# Exploring a minibinder for a bacterial Rieske domain-containing protein

The target is a bacterial Rieske domain-containing protein: MKPYKVCKVEDLKSGERKLLTIEGRNIGLFNVKGKYTAIKNSCPHQGAPLCEGRVEGMTVVKKNRELEYIRDGEILRCPWHGWEFDLLNGNSIFNPLKCRTKAYKVTIEKDPVETYPVTIENEYIFVHI

The starting minibinder is: NEEEEEREKYQELAVHYTIKRLTYEYAISKGKNYLKNPKILEELEKIAKEIVEKYIKKIKLEEIKNYEDMEKIFKELKKEFFKKLQ

The predicted pose of the binder on its target:
Amino acid sequence: MKPYKVCKVEDLKSGERKLLTIEGRNIGLFNVKGKYTAIKNSCPHQGAPLCEGRVEGMTVVKKNRELEYIRDGEILRCPWHGWEFDLLNGNSIFNPLKCRTKAYKVTIEKDPVETYPVTIENEYIFVHI
Amino acid sequence: NEEEEEREKYQELAVHYTIKRLTYEYAISKGKNYLKNPKILEELEKIAKEIVEKYIKKIKLEEIKNYEDMEKIFKELKKEFFKKLQ
Repeated sequence: MKPYKVCKVEDLKSGERKLLTIEGRNIGLFNVKGKYTAIKNSCPHQGAPLCEGRVEGMTVVKKNRELEYIRDGEILRCPWHGWEFDLLNGNSIFNPLKCRTKAYKVTIEKDPVETYPVTIENEYIFVHI
Repeated sequence: NEEEEEREKYQELAVHYTIKRLTYEYAISKGKNYLKNPKILEELEKIAKEIVEKYIKKIKLEEIKNYEDMEKIFKELKKEFFKKLQ
């Protein structure tokens, strides 16, 4: 893998993203609460520009039956069909097409999006391809 | 163990998955104008959240153990959700 210099750390604040093209690959670089992740900007479903999607959290139920909004800023939603991915690891969280089949399972491991290693050196962010 | 961890995940995430399924099954039934409109999807999710919130107050969450249990919840709420939107 080869490192590509992207920008200074100070130029990508928490909750921000930078859309890149590196060696013909469309990539989204995200700052997720101080963690940097680089994700392929192509939804596995139909090739939508995934990294242009909304970043949200999720609503879960607690043991006391109260709803809680968790993981705000960590879930990337595909702009075309609402497929959701965990920004921190690229794992799928919600797939609307599979929800309509009896084979649907709630797992974090199915149909991930491709991610790329990110490093910081001398105050610059590098994406490795 | 793996089965117990999966069961606990279903119980925690049942609300999220039901809200998203209601939203997207309705939007899919209406076509691309709904599916590709973030404002419409946000409105649908809000309505779905209200319906699901009422329902979870009436059930035992520990009885949500697998996909089939989530499917039963979805089918009951789908009728109400689709009727409310017509």

All structures and outcomes here come from computed predictions and their comparison, not from measurement.

## Trial 1: Valine in place of Ile19, asparagine in place of Tyr24

Problem: What do two smaller side chains do in the binder's first helix?

Solution: They are predicted to impair binding severely, so the starting design remains the baseline. Ile19 originally rests against target Thr59, and Tyr24 against target His81, Gly82 and Pro96. The variant has no reliable placement, perhaps because both patches lose packing.

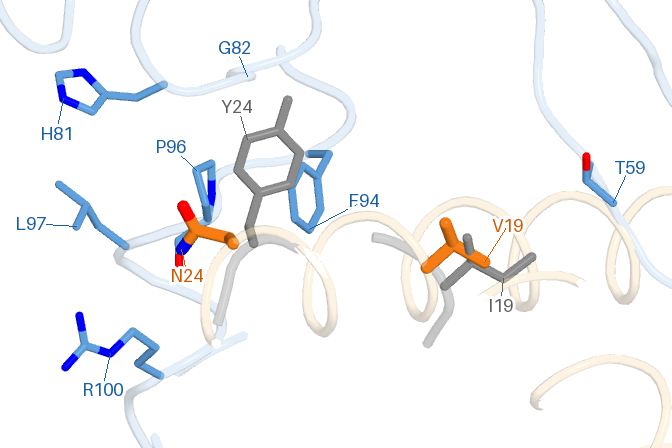
Binder Val19 and Asn24 overlaid on the baseline pose near target Thr59, His81 and Pro96, with old side chains gray, new ones orange and target residues blue. These views use one predicted model apiece and draw its polar contacts as dashes; the text counts only contacts that most of the models share.

## Trial 2: Arginine in place of Glu12, tyrosine in place of Lys36

Problem: How does a charge reversal in helix 1 combine with a ring in helix 2?

Solution: Predicted binding hardly changes, and the baseline stays. Arg12 only grazes target Val60, where glutamate packed, while Tyr36 keeps the contact with target Trp80 and adds a hydrogen bond to His81. Loss and gain may cancel.

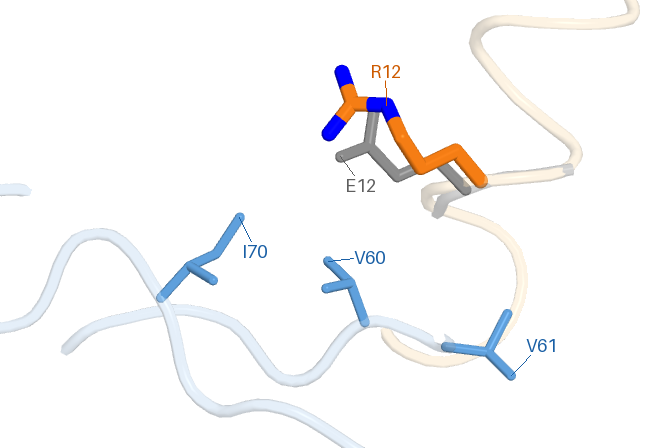
Arginine in place of binder Glu12, near target Val60, Val61 and Ile70.

## Trial 3: Histidine in place of Glu12

Problem: What if position 12 alone changes, from an acid to a ring?

Solution: The modelled interaction holds steady, and histidine is not kept. It still lies against target Val60 and adds a backbone hydrogen bond with Val61, suggesting that the negative charge is dispensable in this baseline.

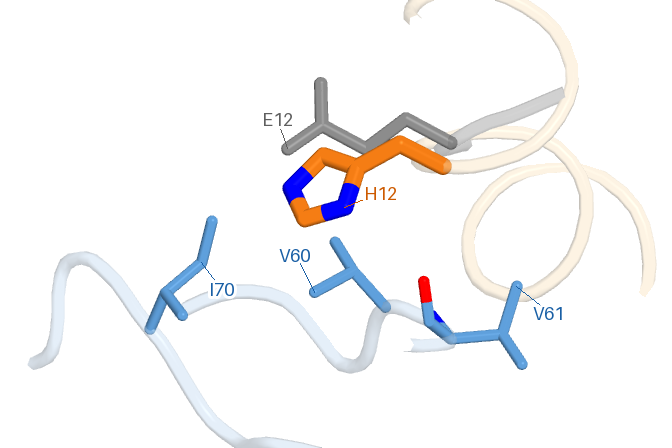
Histidine in place of binder Glu12, near target Val60, Val61 and Ile70.

## Trial 4: Leucine in place of Tyr24, valine in place of Lys60

Problem: How do branched hydrocarbons fare in helix 1 and a binder loop?

Solution: The modelled interaction gets weaker, and both are dropped. Leu24 retains target Pro96 but loses His81 and Gly82, which a flat ring probably covers better. Binder position 60 makes little contact either way, although neighboring Ile59 loses its backbone hydrogen bond to target Arg65.

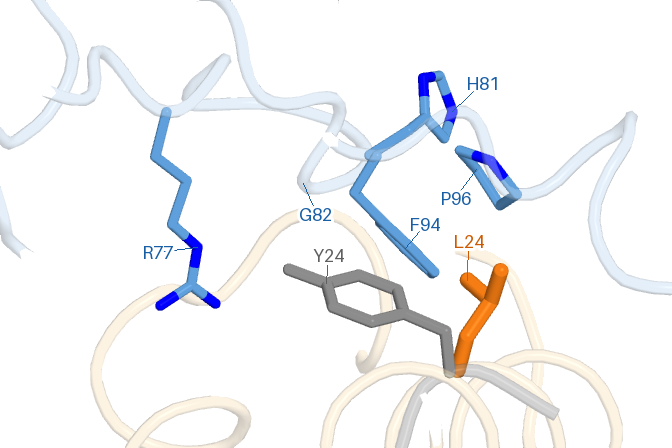
Leucine in place of binder Tyr24, near target His81, Gly82 and Pro96.

## Trial 5: Phenylalanine in place of His16, leucine in place of Arg21

Problem: What follows when helix 1 becomes more hydrophobic?

Solution: Predicted binding is much the same, so the baseline stands. Phe16 gives up a hydrogen bond to target Glu84 but reaches Ile93. Leu21 gives up one to the backbone of target Cys99 but reaches Phe94 and Tyr104. New packing may offset the missing bonds.

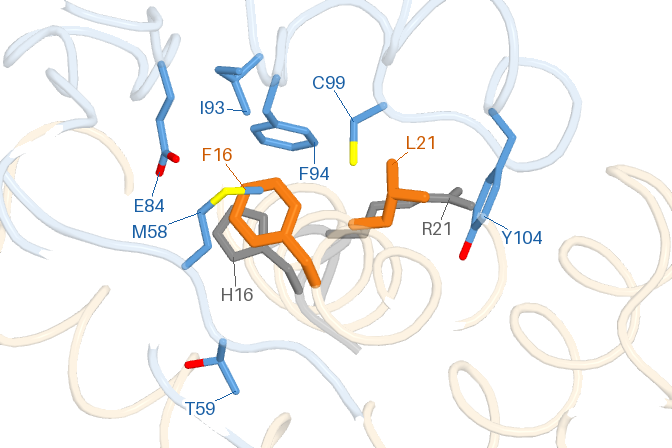
Binder mutations to Phe16 and Leu21, near target Glu84, Ile93, Phe94 and Cys99.

## Trial 6: Leucine in place of Arg21

Problem: What does this leucine do by itself?

Solution: It leaves predicted binding about level and is not adopted. The hydrogen bond to target Cys99 again disappears, with packing against Phe94 and Arg100 apparently compensating.

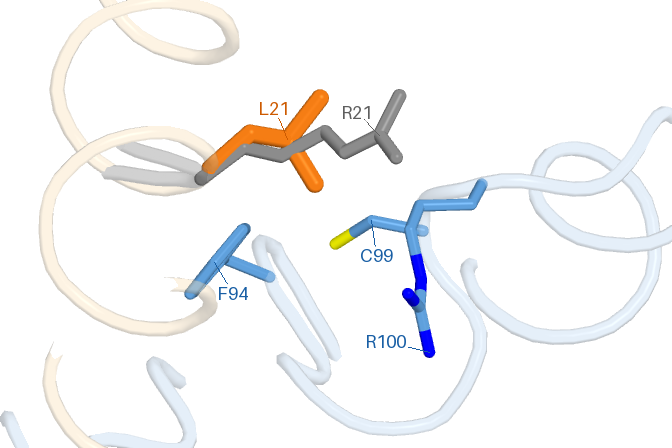
Leucine in place of binder Arg21, near target Phe94, Cys99 and Arg100.

## Trial 7: Proline in place of Val15, phenylalanine in place of Tyr67

Problem: What happens when helix 1 takes a proline and helix 4 sheds a hydroxyl?

Solution: The pair is predicted to improve binding and enters the baseline. Pro15 keeps target Val61 and Leu67 but leaves Thr59, whose backbone gains a hydrogen bond from binder His16. Phe67 trades target Cys99, Lys102 and Tyr104 for Arg100. Proline often bends helices and might reseat this one, but neither mutation is tested alone.

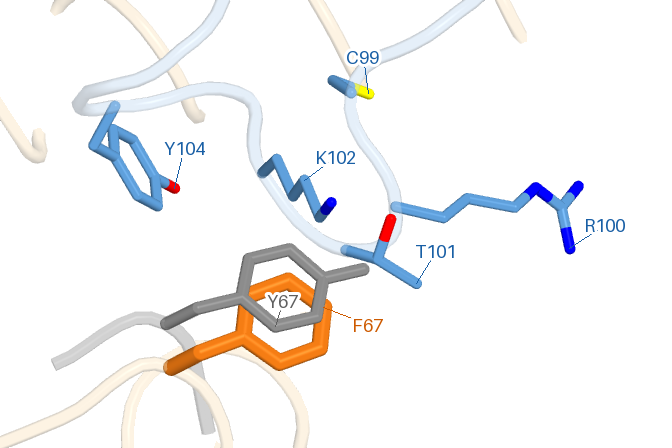
Phenylalanine in place of binder Tyr67, near target Cys99, Arg100, Lys102 and Tyr104.

## Trial 8: Alanine in place of Ile19, arginine in place of Glu53

Problem: What comes of a smaller residue in helix 1 and a reversed charge in helix 3?

Solution: The modelled interaction gets far weaker, and the baseline stays. No dependable pose emerges. Arginine should relieve repulsion from target Glu66, so suspicion falls on alanine, probably too short to cover target Thr59. Both trials that shrink Ile19 fare badly, though neither isolates it.

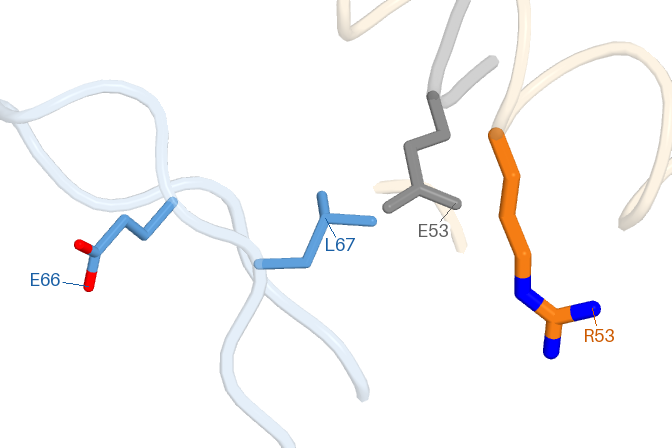
Arginine in place of binder Glu53, near target Glu66 and Leu67.

## Trial 9: Isoleucine in place of Glu6, leucine in place of Tyr24

Problem: How does Leu24 behave with a partner mutation early in helix 1?

Solution: This pair is predicted to impair binding and is discarded. Position 6 has no lasting target contact before or after, while Leu24 again loses target His81 and Gly82. The repetition points to the missing tyrosine.

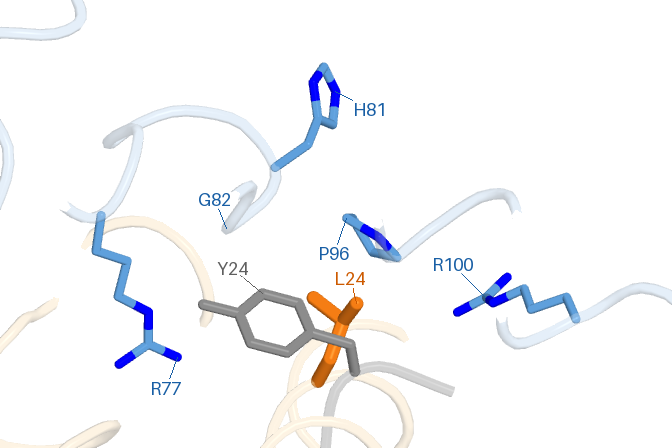
Leucine in place of binder Tyr24, near target Arg77, His81, Gly82 and Pro96.

## Trial 10: Asparagine in place of Glu53, lysine in place of Glu71

Problem: What is the effect of replacing acids in helices 3 and 4?

Solution: The modelled interaction gets stronger, and both mutations carry forward. Asn53 still meets target Leu67 without holding a negative charge beside Glu66, which plausibly removes repulsion. Lys71 makes no consistent contact, though its charge could contribute.

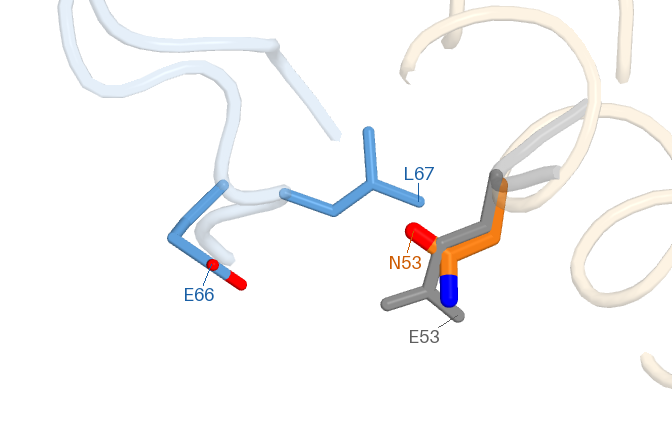
Asparagine in place of binder Glu53, near target Glu66 and Leu67.

## Trial 11: Phenylalanine in place of Lys36

Problem: Does an aromatic ring in helix 2 make a difference?

Solution: Predicted binding barely moves, and lysine stays. Phe36 settles against target Trp80, which lysine only brushes in this baseline, but the closer contact brings no evident benefit.

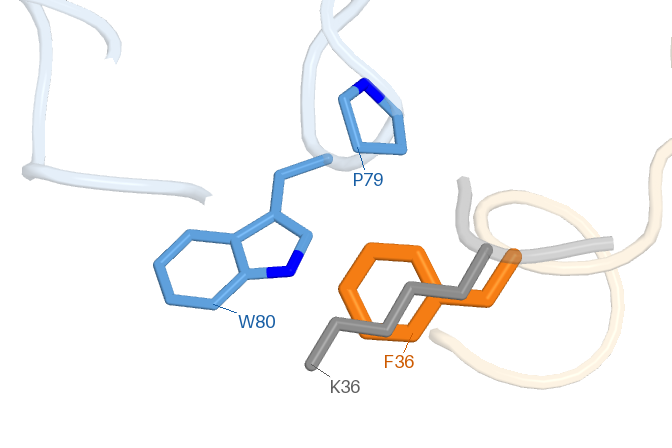
Phenylalanine in place of binder Lys36, near target Pro79 and Trp80.

## Trial 12: Isoleucine in place of Glu12, arginine in place of Lys20

Problem: What if helix 1 exchanges an acid for a hydrocarbon, and one base for another?

Solution: The mutations are predicted to impair binding, so neither stays. The binder shifts, and position 12 loses its packing with target Val60, backbone bond with Val61 and salt bridge with Lys62. Arg20 preserves the salt bridges to target Glu56 and Glu84, making the losses at position 12 the likelier cause.

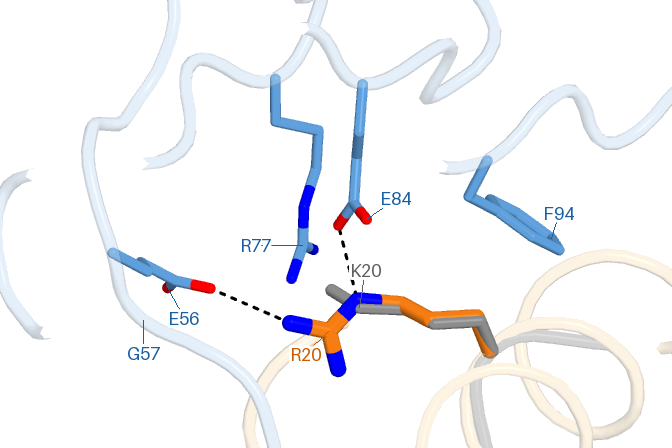
Arginine in place of binder Lys20, near target Glu56, Arg77, Glu84 and Phe94.

## Trial 13: Aspartate in place of Glu45, glutamate in place of Lys49

Problem: How does helix 3 respond to a shorter acid and a charge reversal?

Solution: The modelled interaction becomes much weaker, leaving the baseline unchanged. Asp45 keeps the salt bridge to target Arg77, but Glu49 only skims target Leu67, where lysine packed. Extra negative charge may matter, as the contacts hardly explain so large an effect.

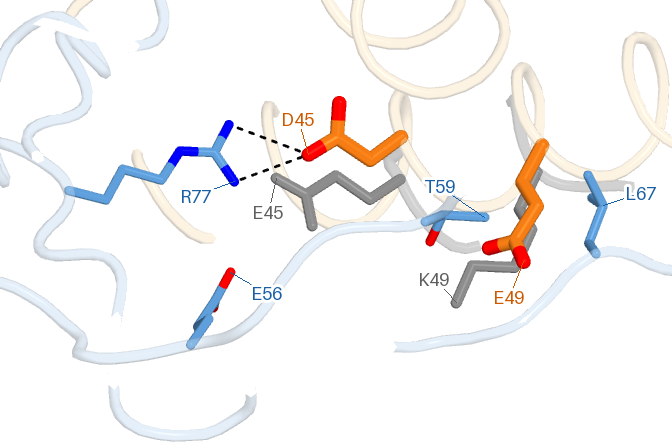
Binder mutations to Asp45 and Glu49, near target Glu56, Thr59, Leu67 and Arg77.

## Trial 14: Arginine in place of Pro15, aspartate in place of Glu25

Problem: What do a long base and a short acid bring to helix 1?

Solution: They are predicted to impair binding greatly and are set aside. The binder's placement becomes uncertain. Pro15 nestles among target Val60, Val61 and Leu67, a nonpolar patch that probably suits arginine poorly, whereas Glu25 has only a glancing contact with target Arg100 to lose.

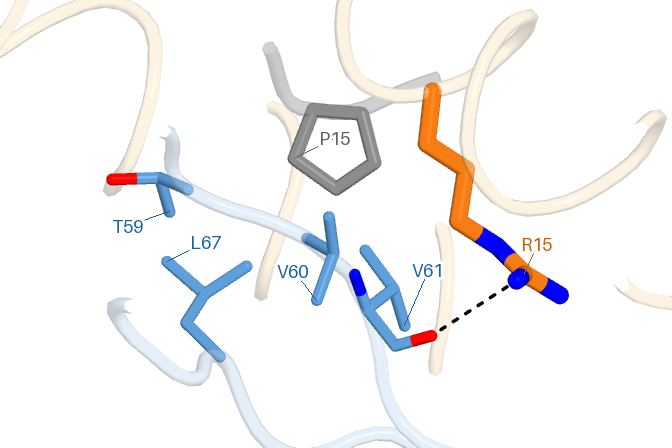
Arginine in place of binder Pro15, near target Val60, Val61 and Leu67.

## Trial 15: Isoleucine in place of Lys20

Problem: What happens when this charged position in helix 1 turns nonpolar?

Solution: Isoleucine is predicted to improve binding and joins the baseline. Lysine forms salt bridges with target Glu56 and Glu84 but also sits near positive Arg77. Ile20 instead lies against target Gly82, and as the pose shifts, binder Arg21 bonds to the backbone of target His81 and binder Glu45 pairs with target Arg54. Less repulsion and the new fit may outweigh the lost bridges.

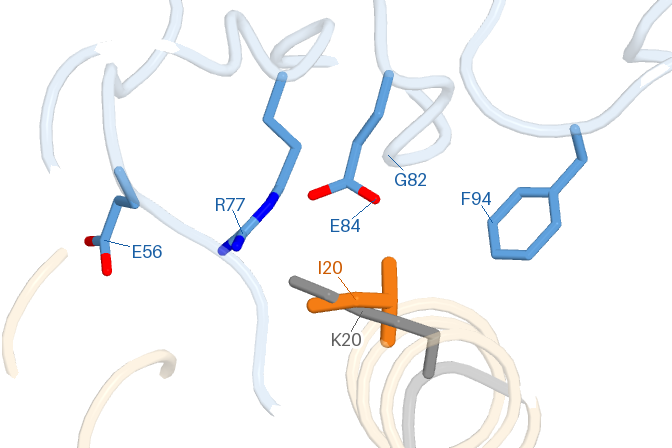
Isoleucine in place of binder Lys20, near target Glu56, Arg77, Gly82 and Glu84.

## Trial 16: Tyrosine in place of Lys9, leucine in place of Glu12

Problem: What results from removing two charges early in helix 1?

Solution: The modelled interaction is about as strong as before, and the baseline holds. Leu12 loses the salt bridge to target Lys62 but preserves the Val60 and Val61 contacts. Tyr9 may compensate by touching target Pro96 and bonding to the backbone of Ile93.

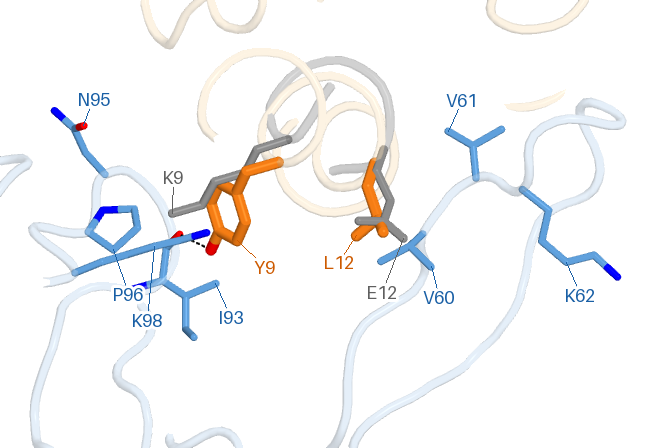
Binder mutations to Tyr9 and Leu12, near target Val60, Lys62, Ile93 and Pro96.

## Trial 17: Leucine in place of Glu12, phenylalanine in place of Tyr17

Problem: How does the same leucine fare when helix 1 also sheds a hydroxyl?

Solution: The modelled interaction weakens sharply, and neither mutation is kept. Phe17 spreads from target Phe94 onto Met58, Ile93 and Val106, but the binder moves, losing Ile20's contact with target Gly82 and position 12's hold on target Val60 through Lys62. Since Leu12 is tolerated alongside Tyr9, Phe17 or the combination seems responsible.

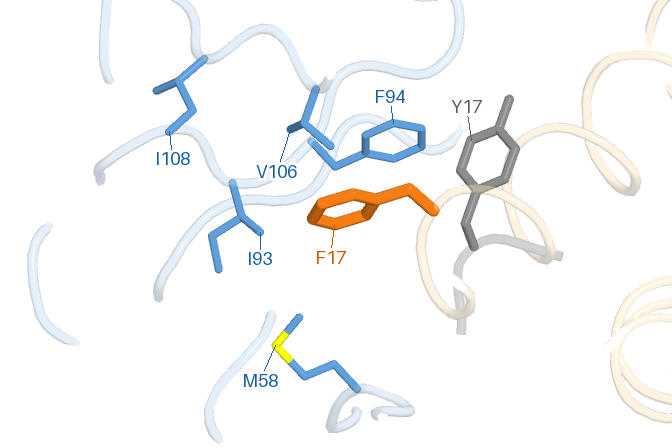
Phenylalanine in place of binder Tyr17, near target Met58, Ile93, Phe94 and Val106.

## Trial 18: Aspartate in place of Glu42

Problem: Does the length of this acid in helix 3 matter?

Solution: Predicted binding is essentially unchanged, so glutamate remains. Asp42 turns a faint contact with target Arg54 into a salt bridge, but binder Glu45 loses its own bridge to that arginine, apparently an even trade.

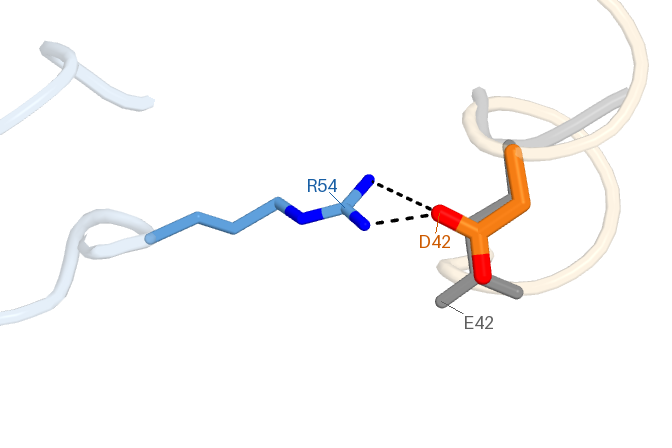
Aspartate in place of binder Glu42, near target Arg54.

## Trial 19: Glutamate in place of Tyr17

Problem: What if an acid replaces this ring in helix 1?

Solution: The mutation is predicted to impair binding drastically and is rejected. Tyr17 leans on target Phe94, and with glutamate no convincing pose is found. A carboxylate is probably a poor partner for that nonpolar ring.

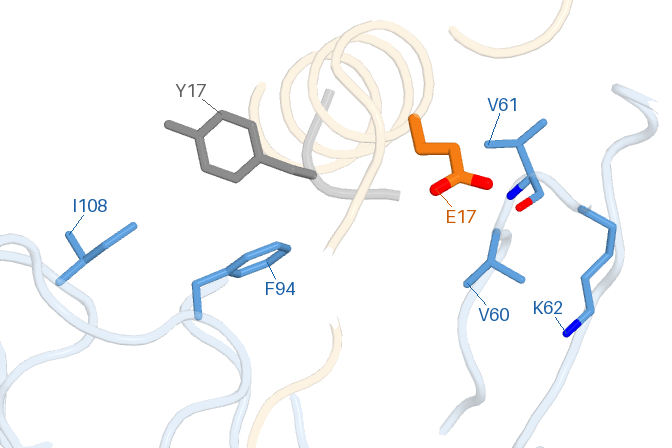
Glutamate in place of binder Tyr17, overlaid on the baseline pose, with target Phe94 and Ile108.

## What the predictions favor

The best design comes from trial 15 and is predicted to bind far better than the start. It carries Pro15, Ile20, Asn53, Phe67 and Lys71: NEEEEEREKYQELAPHYTIIRLTYEYAISKGKNYLKNPKILEELEKIAKEIVNKYIKKIKLEEIKNFEDMKKIFKELKKEFFKKLQ

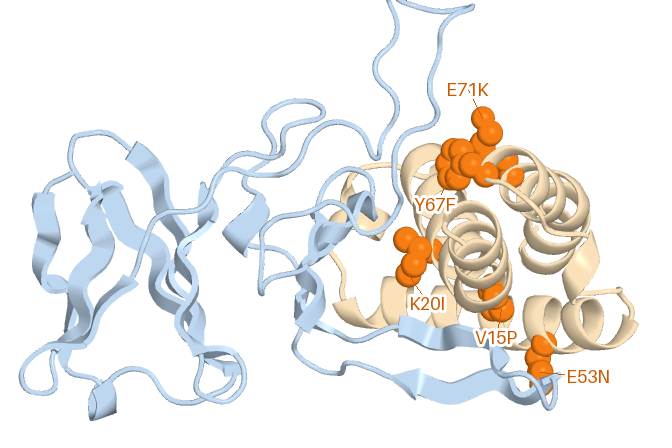
The final complex, with the target pale blue, the binder pale orange and the mutated side chains as orange spheres.

The predictions favor a first helix laid along the target strand from Met58 to Lys62. Binder Glu12 and His16 form backbone hydrogen bonds there, and both positions tolerate some substitution. Compact, nonpolar Pro15 fits against target Val61 and Leu67, while Ile19 covers target Thr59. Nearby, the models prefer binder Tyr17 on target Phe94, nonpolar Ile20 on target Gly82, and aromatic Tyr24 across target His81 and Gly82.

In helix 3, the favored design pairs acidic Glu45 with target Arg54 and Arg77, and sets Lys49 and neutral Asn53 against target Leu67. Binder Ile56 and Ile59 add backbone hydrogen bonds to target Arg65.

The predictions argue most directly against an acid at binder position 17. Paired mutations also caution against shrinking Ile19, replacing Tyr24, or placing arginine at 15, phenylalanine at 17, or aspartate at 45 together with glutamate at 49. Added contacts at positions 36 and 42 bring no clear predicted gain.